# Fitting a nanobody to an OmpR family regulator

How does a nanobody grip a surface that offers small hydrophobic side chains, an exposed strand backbone and charges of both signs? Each calls for different chemistry within a small area. That was the problem posed by this site on a DNA-binding response regulator of the OmpR family from Inhella. All structures and binding outcomes here were computed, and none was measured.

Target sequence: MTLLSLSSADPDLSQLLQAASASGALVAHTSDPEQAQRWLDTLAPDLLLTEASLFARLRTPTCPVLNWTGDARQTRHQLQAWLPALQSSAVVTVLGDVEADLQLGVVRHRTPDGLRRQAAVPAQELRLMIALMRRAGRVVSRGELLDSVWPVHAKPLPRTVDQTVRRLRVGLQPLGLAERLRSLRGLGYRFDPL

Starting nanobody: DVQLVESGGGSVQAGGSLRLSCAASGRTSIISLMAWFRQAPGKEREFVVAIDLKTGKTSYADSVKGRFTISVDNAKDTVYLQMNSLKPEDTAVYYCAALDLRNQLLGPFQYWGLGTQVTVSS

In silico complex, binder last:
């Protein structure tokens, strides 16, 4: 998926575009409407995100066009229709008694006795956890994890998956969830539901 | 069920000034983007200026920057175009256009005025 962005510089927009790129989108940004028009003519993007006043300078694009108003939360919600991975990692991923909160950088576990525990988990390990939670009970290969968790232009070696899983398991220990993260030799990894 | 009416057009000598008005009526609360376009005889319609009524941000065509200024009277649902240092190449029919942004998707301008003639003689 290719996302073009036409707007003045904005730190909240930059963070949103980084999140879209991390979710697998090819992202190009400019503040120049003439450059944006050249990209529209040559790249055939799937989506344009633009300030309305700058959009008026363009020949009407053939792709959908989202209005950037400066409200990153609203725009993130709108983008979920076009970037399912962004939608799936937006706020909280829930699998029964387990929650992964990408915004707060935590995993939460509600134990059967009603005790709530949480632990901070670094962003890459947390994205890996989310990918496994969404495929709960299924064996996920290293290749599938690479494709799901790392962006196309920054994919690491397959052994980086194993190292990230190892760090994730350490992070899950205080929550009592480490044993539900299964390693299946030669096949991949699985996170077991309740 | 939004109507746009332009006024203020006329004839002026090069170097002169004109002020165009675009009065919106009907369900004006749905309008969030307003723009001026112009069309000279035998040419395609071209962008002049736009204003996002919600953010106040503006965008001008390079050919009019520094000479034209857009402004808004929200109480009257009216947008103005002050045109200074007019040139013969500014001769055109000027159209006001508006777009409803409530659906979060930008598309072709939905509402158009009938236009007002501006003629600049050398």
């Amino acid at each position: 998926m290719t996302l073009l962005s036409l707007s003045s510089a904005d730190p909240d927009l930059s963070q949103l575009l980084q999140a879209a790129s991390a979710s697998g989108a090819l992202v190009a940004h400019t503040s120049d409407p003439e450059q944006a028009q050249r990209w529209l003519d040559t790249l055939a993007p799937d989506l344009l995100l633009t300030e309305a006043s700058l959009f008026a300078r363009l020949r009407t694009p053939t792709c959908p066009v989202l209005n950037w108003t400066g409200d990153a939360r609203q725009t993130r919600h709108q983008l979920q229709a076009w970037l399912p991975a962004l939608q799936s990692s937006a706020v909280v991923t829930v699998l029964g008694d387990v929650e992964a909160d990408l915004q707060l950088g935590v995993v939460r576990h509600r134990t059967p006795d009603g005790l709530r525990r949480q632990a901070a988990v670094p962003a890459q390990e947390l994205r890996l956890m989310i990918a496994l939670m969404r495929r709960a009970g299924r064996v996920v290969s290293r290749g599938e994890l690479l494709d799901s968790v790392w962006p196309v232009h920054a994919k690491p070696l397959p052994r980086t998956v194993d190292q990230t899983v190892r760090r994730l398991r350490v992070g899950l220990q205080p929550l009592g969830l480490a044993e539900r993260l299964r390693s299946l030799r030669g096949l991949g990894y699985r996170f077991d539901p309740l | 069920d939004v109507q746009l009416v332009e006024s203020g057009g006329g004839s002026v000598q090069a170097g002169g000034s004109l002020r165009l008005s675009c009065a919106a009526s009907g369900r004006t609360s749905i309008i969030s983007l307003m723009a001026w376009f112009r069309q000279a005889p035998g040419k395609e319609r071209e962008f002049v200026v736009a204003i996002d009524l919600k953010t106040g941000k503006t965008s001008y065509a390079d050919s009019v920057k520094g000479r034209f200024t857009i402004s808004v009277d929200n109480a009257k649902d009216t947008v103005y175009l002050q045109m200074n240092s007019l040139k013969p190449e500014d001769t055109a029919v000027y159209y006001c256009a508006a777009l409803d942004l409530r659906n979060q998707l930008l598309g072709p301008f939905q509402y158009w005025g009938l236009g007002t003639q501006v003629t600049v003689s050398s």

Numbering runs sequentially along each chain, without an antibody scheme. At the start, the binder's CDR3 lay along target strand V65–N67 and against the helix spanning A52–R57. Binder K57 in CDR2 and D62 in the framework formed salt bridges with target E51 and R57, respectively. Each trial edited the running best and was compared with it.

## K54G/L105Y

The first trial, K54G/L105Y, outperformed the start in silico. In CDR3, L105 had rested against target L66 alone. Tyrosine spread across P64, V65, L66 and W82 and hydrogen-bonded to W82, although binder Q104 lost its backbone bond to target N67. Position 54 in CDR2 had no lasting contact either way, so the ring was the likelier contributor. Both edits were kept.

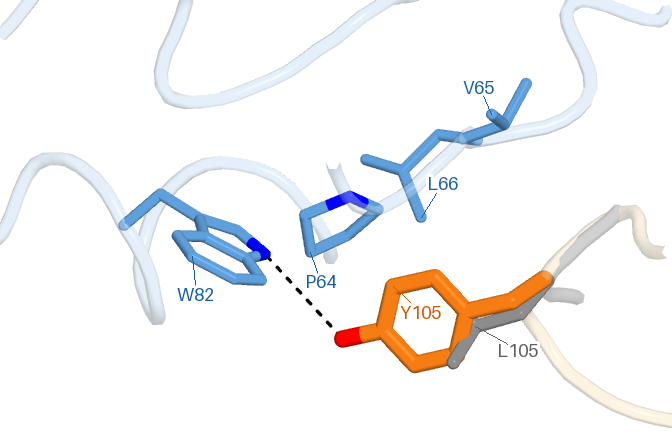
L105Y beside target P64, V65, L66 and W82, with the old side chain gray, the new one orange and target residues blue. These views use one predicted model apiece and draw its polar contacts as dashes; a bond that most other predictions lack is treated as absent in the text.

## L33F/G107R

L33F/G107R was expected to be a much weaker binder. L33 in CDR1 had sat against target A52, and G107 in CDR3 had grazed F55. The variant could not be placed reliably, so crowding by the larger side chains remained a guess.

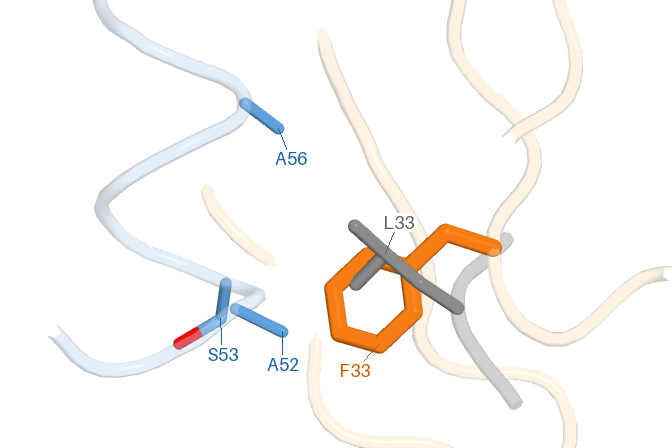
L33F near target A52, S53 and A56.

## P108E/F109N

P108E/F109N was predicted to destabilize the complex severely. These CDR3 residues had covered target T60 and A56, respectively. Polar replacements may have removed useful hydrophobic contact, but the modelled arrangement was too uncertain to tell.

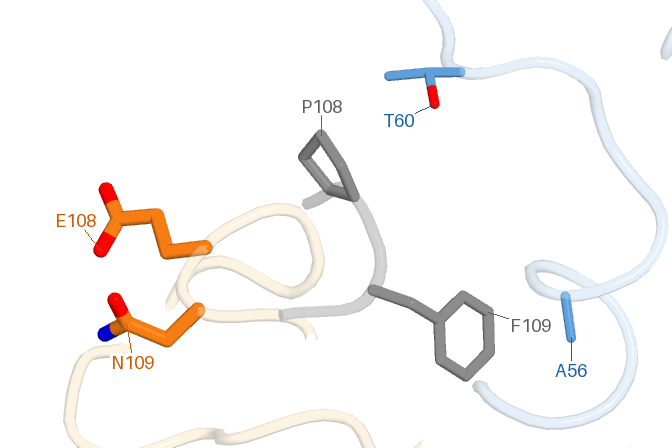
P108E/F109N laid onto the earlier design's pose, near target A56 and T60.

## I30G/R102K/Q104G

By the score, I30G/R102K/Q104G was far superior. Q104 had only skimmed the target strand and Q78, whereas G104 restored the backbone hydrogen bond to N67. Binder L101 also settled against N67, though a few contacts elsewhere faded. Positions 30 in CDR1 and 102 in CDR3 stayed clear of the target. Glycine may have eased the loop's approach, but its share was not isolated. All three edits were carried forward.

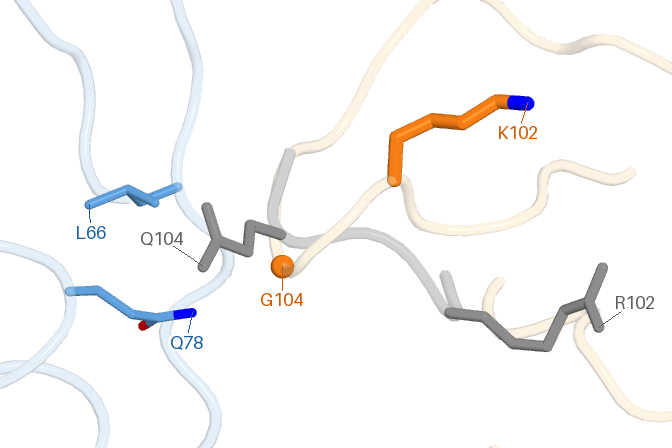
Q104G and R102K, with target L66 and Q78.

## D100E/L101A

The CDR3 pair D100E/L101A was expected to enhance affinity. Position 100 made no persistent contact, and alanine kept only a trace of L101's contact with target N67. Binder Y105 regained target V65, while binder D52 eased away from target A52. These shifts did not clearly explain the gain. The variant became the running best.

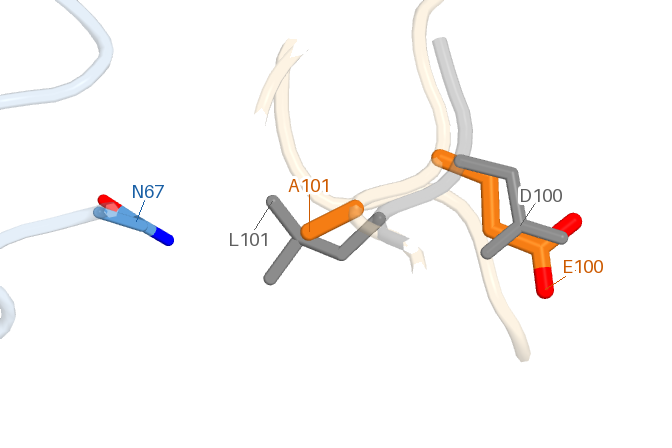
L101A and D100E, with target N67.

## S59T/Y105F

S59T/Y105F underperformed badly in silico. Threonine, just past CDR2's tip, added target L54 to serine's contacts with S53 and R57. Phenylalanine still covered P64–L66 and met W82, but had no hydroxyl to bond with it. Either that lost bond or threonine's branching could have contributed.

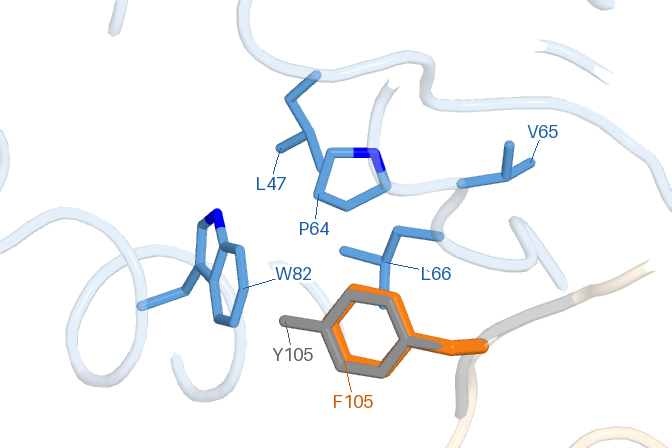
Y105F among target L47, P64, V65, L66 and W82.

## K57R/T58P/S59D

In CDR2, K57R/T58P/S59D was expected to reduce affinity sharply, even though D59 gained a salt bridge with target R57. Arginine at binder position 57 kept the bridge to E51 but lost lysine's snug fit there and its hydrogen bond to S8. P58 brushed target S53 as threonine had, but may have strained the backbone. Binder T55 also left target T69.

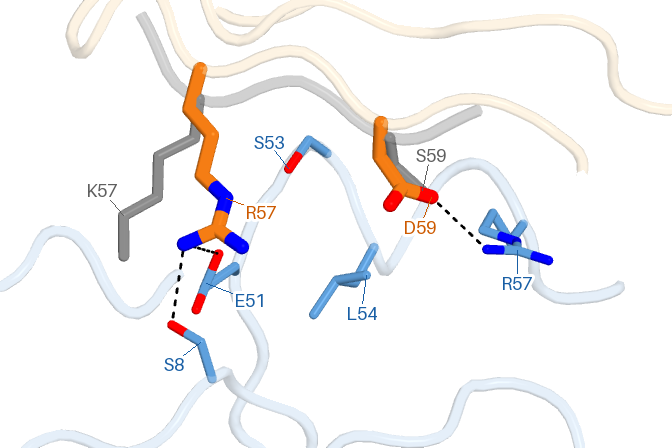
S59D and K57R, with target S8, E51, S53, L54 and R57.

## L106V/P108L

L106V/P108L was far inferior by the score. L106 had nestled among target A52, F55, V65 and N67, with a backbone hydrogen bond to V65. The shorter valine retained that bond but no longer reached A52. L108 still met T60, though without proline's rigidity. Reach, loop shape or both may have mattered.

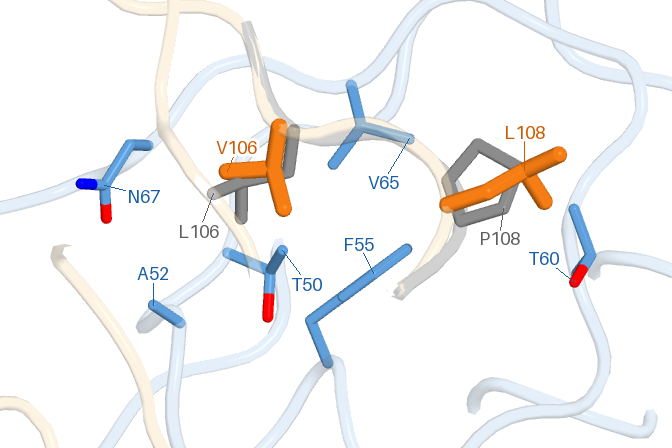
L106V/P108L with target T50, A52, F55, T60, V65 and N67.

## G30S/K102R

With G30S/K102R, predicted affinity was essentially unchanged, and the running best stood. Neither position engaged the target before or after, although binder Y105 slipped from target V65. Restoring R102 at no apparent cost suggested that R102K had contributed little earlier.

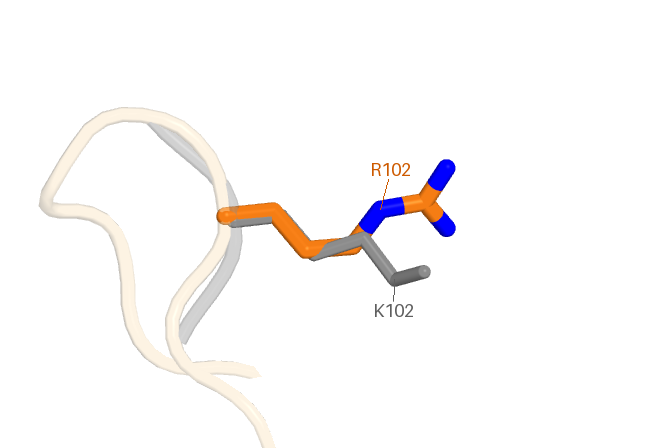
K102R, with no target residue close enough to draw.

## D52L/L106I

D52L/L106I was predicted to destabilize the complex greatly. Isoleucine preserved L106's contacts and added target T50. In CDR2, D52 had lightly met target A52 and S53, and leucine grazed only A52. Binder T55 lost T69, and K57 lost its bond to S8, suggesting a disturbed CDR2, though isoleucine could not be cleared.

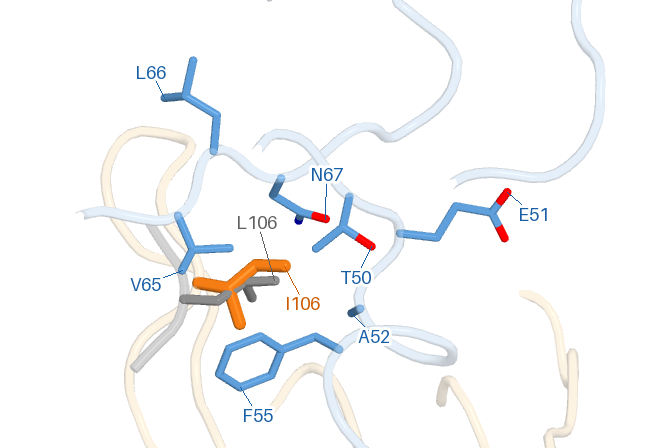
L106I among target T50, E51, A52, F55 and V65–N67.

## G104Q/Y105L

G104Q/Y105L, which restored two starting residues, was expected to be a weaker binder. Glutamine kept the backbone bond to target N67 and added contact with Q74 and Q78, so that bond did not require glycine. Leucine held only L66, giving up P64, V65 and the bond to W82, which plausibly explained the decline.

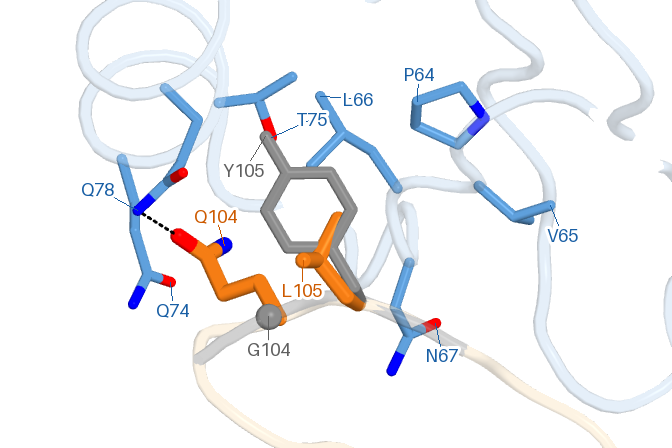
G104Q/Y105L with target P64–N67, Q74, T75 and Q78.

## T55S/L99A/G104P

In silico, T55S/L99A/G104P underperformed by a wide margin. Shortening T55 in CDR2 and L99 in CDR3 removed their contacts with target T69 and F55, respectively. P104 retained the backbone bond to N67 and leaned against L66 and Q78. Either the lost contacts or proline's stiffness could have been costly.

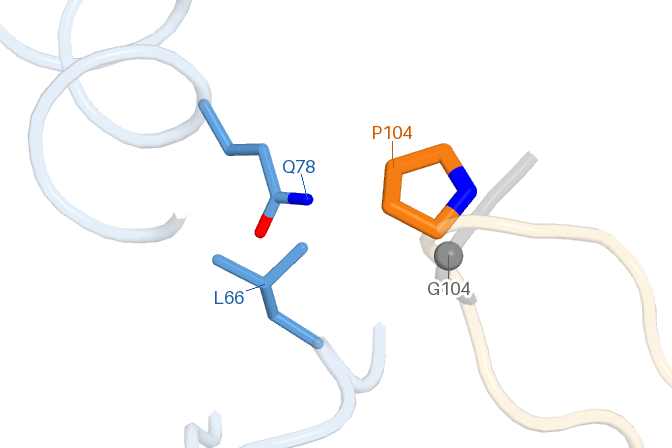
G104P beside target L66 and Q78.

## D52F/F109W

A steep drop in affinity was predicted for D52F/F109W. F52 pressed more fully against target A52, and W109 covered A56 as phenylalanine had. Yet the T55–T69 contact and K57–S8 bond vanished again, hinting that bulk at position 52 displaced its CDR2 neighbours.

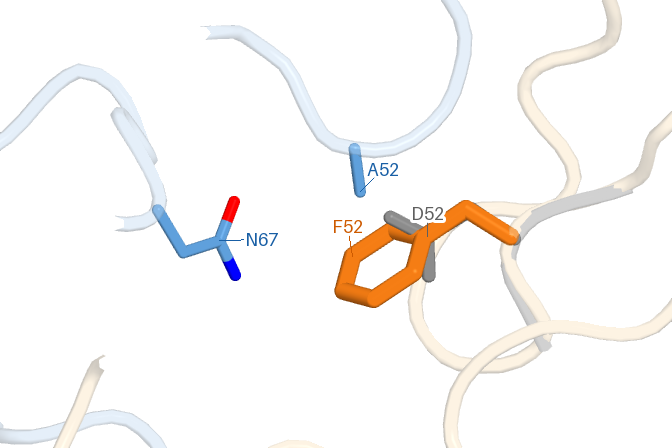
D52F near target A52 and N67, with the old binder laid onto the new pose.

## D52Y/Y105D

D52Y/Y105D was expected to bind far more weakly. Y52 lay against target A52 and hydrogen-bonded to N67, but binder T55 again lost T69. D105 merely skimmed V65 and L66 and made no bond to W82. A short, charged side chain probably suited that hydrophobic patch poorly.

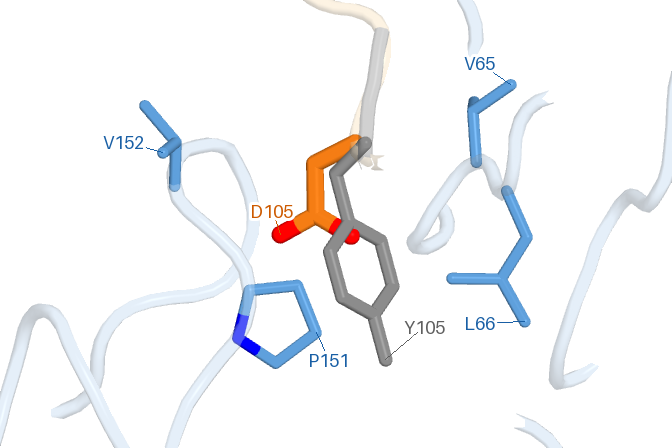
Y105D with target V65, L66, P151 and V152, the old binder laid onto the new pose.

## L33M/D52T/Y105N

The score placed L33M/D52T/Y105N far below the running best. The edits replaced two residues beside target A52 and the ring covering P64–L66. No dependable binding arrangement emerged, so contacts could not apportion the loss.

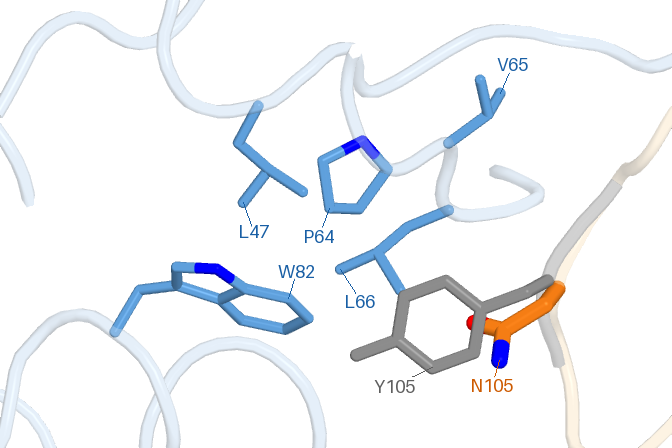
Y105N near target L47, P64, V65, L66 and W82.

## What the predictions favor

The best design overall came from the fifth trial and carried I30G/K54G/D100E/L101A/R102K/Q104G/L105Y. It far outperformed the start in silico, with a confidently modelled interface.

Final nanobody: DVQLVESGGGSVQAGGSLRLSCAASGRTSGISLMAWFRQAPGKEREFVVAIDLGTGKTSYADSVKGRFTISVDNAKDTVYLQMNSLKPEDTAVYYCAALEAKNGYLGPFQYWGLGTQVTVSS

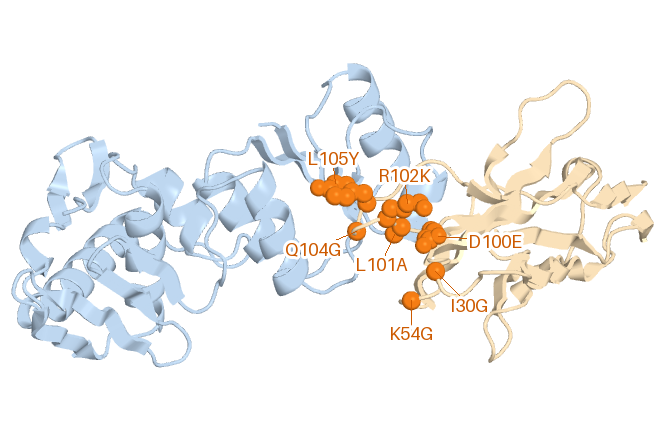
The final complex, with the target pale blue, the binder pale orange and side chains differing from the start as orange spheres.

Because edits always came in groups, preferences at single positions remain inferences. The predictions favor a CDR3 that pairs with the target strand through the backbones of G104 and L106. Position 105 appears to want tyrosine, whose ring covers target P64–L66 while its hydroxyl reaches W82. Leucine suits 106, between A52, F55 and V65. Binder L33, F47, L99, P108 and F109 supply hydrophobic cover along target A52–T60.

On the polar side, the predictions favor binder K57 for target E51 and S8, T55 for T69, a small S59 beside S53, and D62 and the Y60 backbone for target R57. Positions 30 and 102 tolerated the changes tried. The predictions discourage bulk at binder 33, 52 and 107, small polar residues at 105, and polar replacements at 108 and 109. An extra salt bridge or hydrogen bond did not rescue variants that gave up established contacts.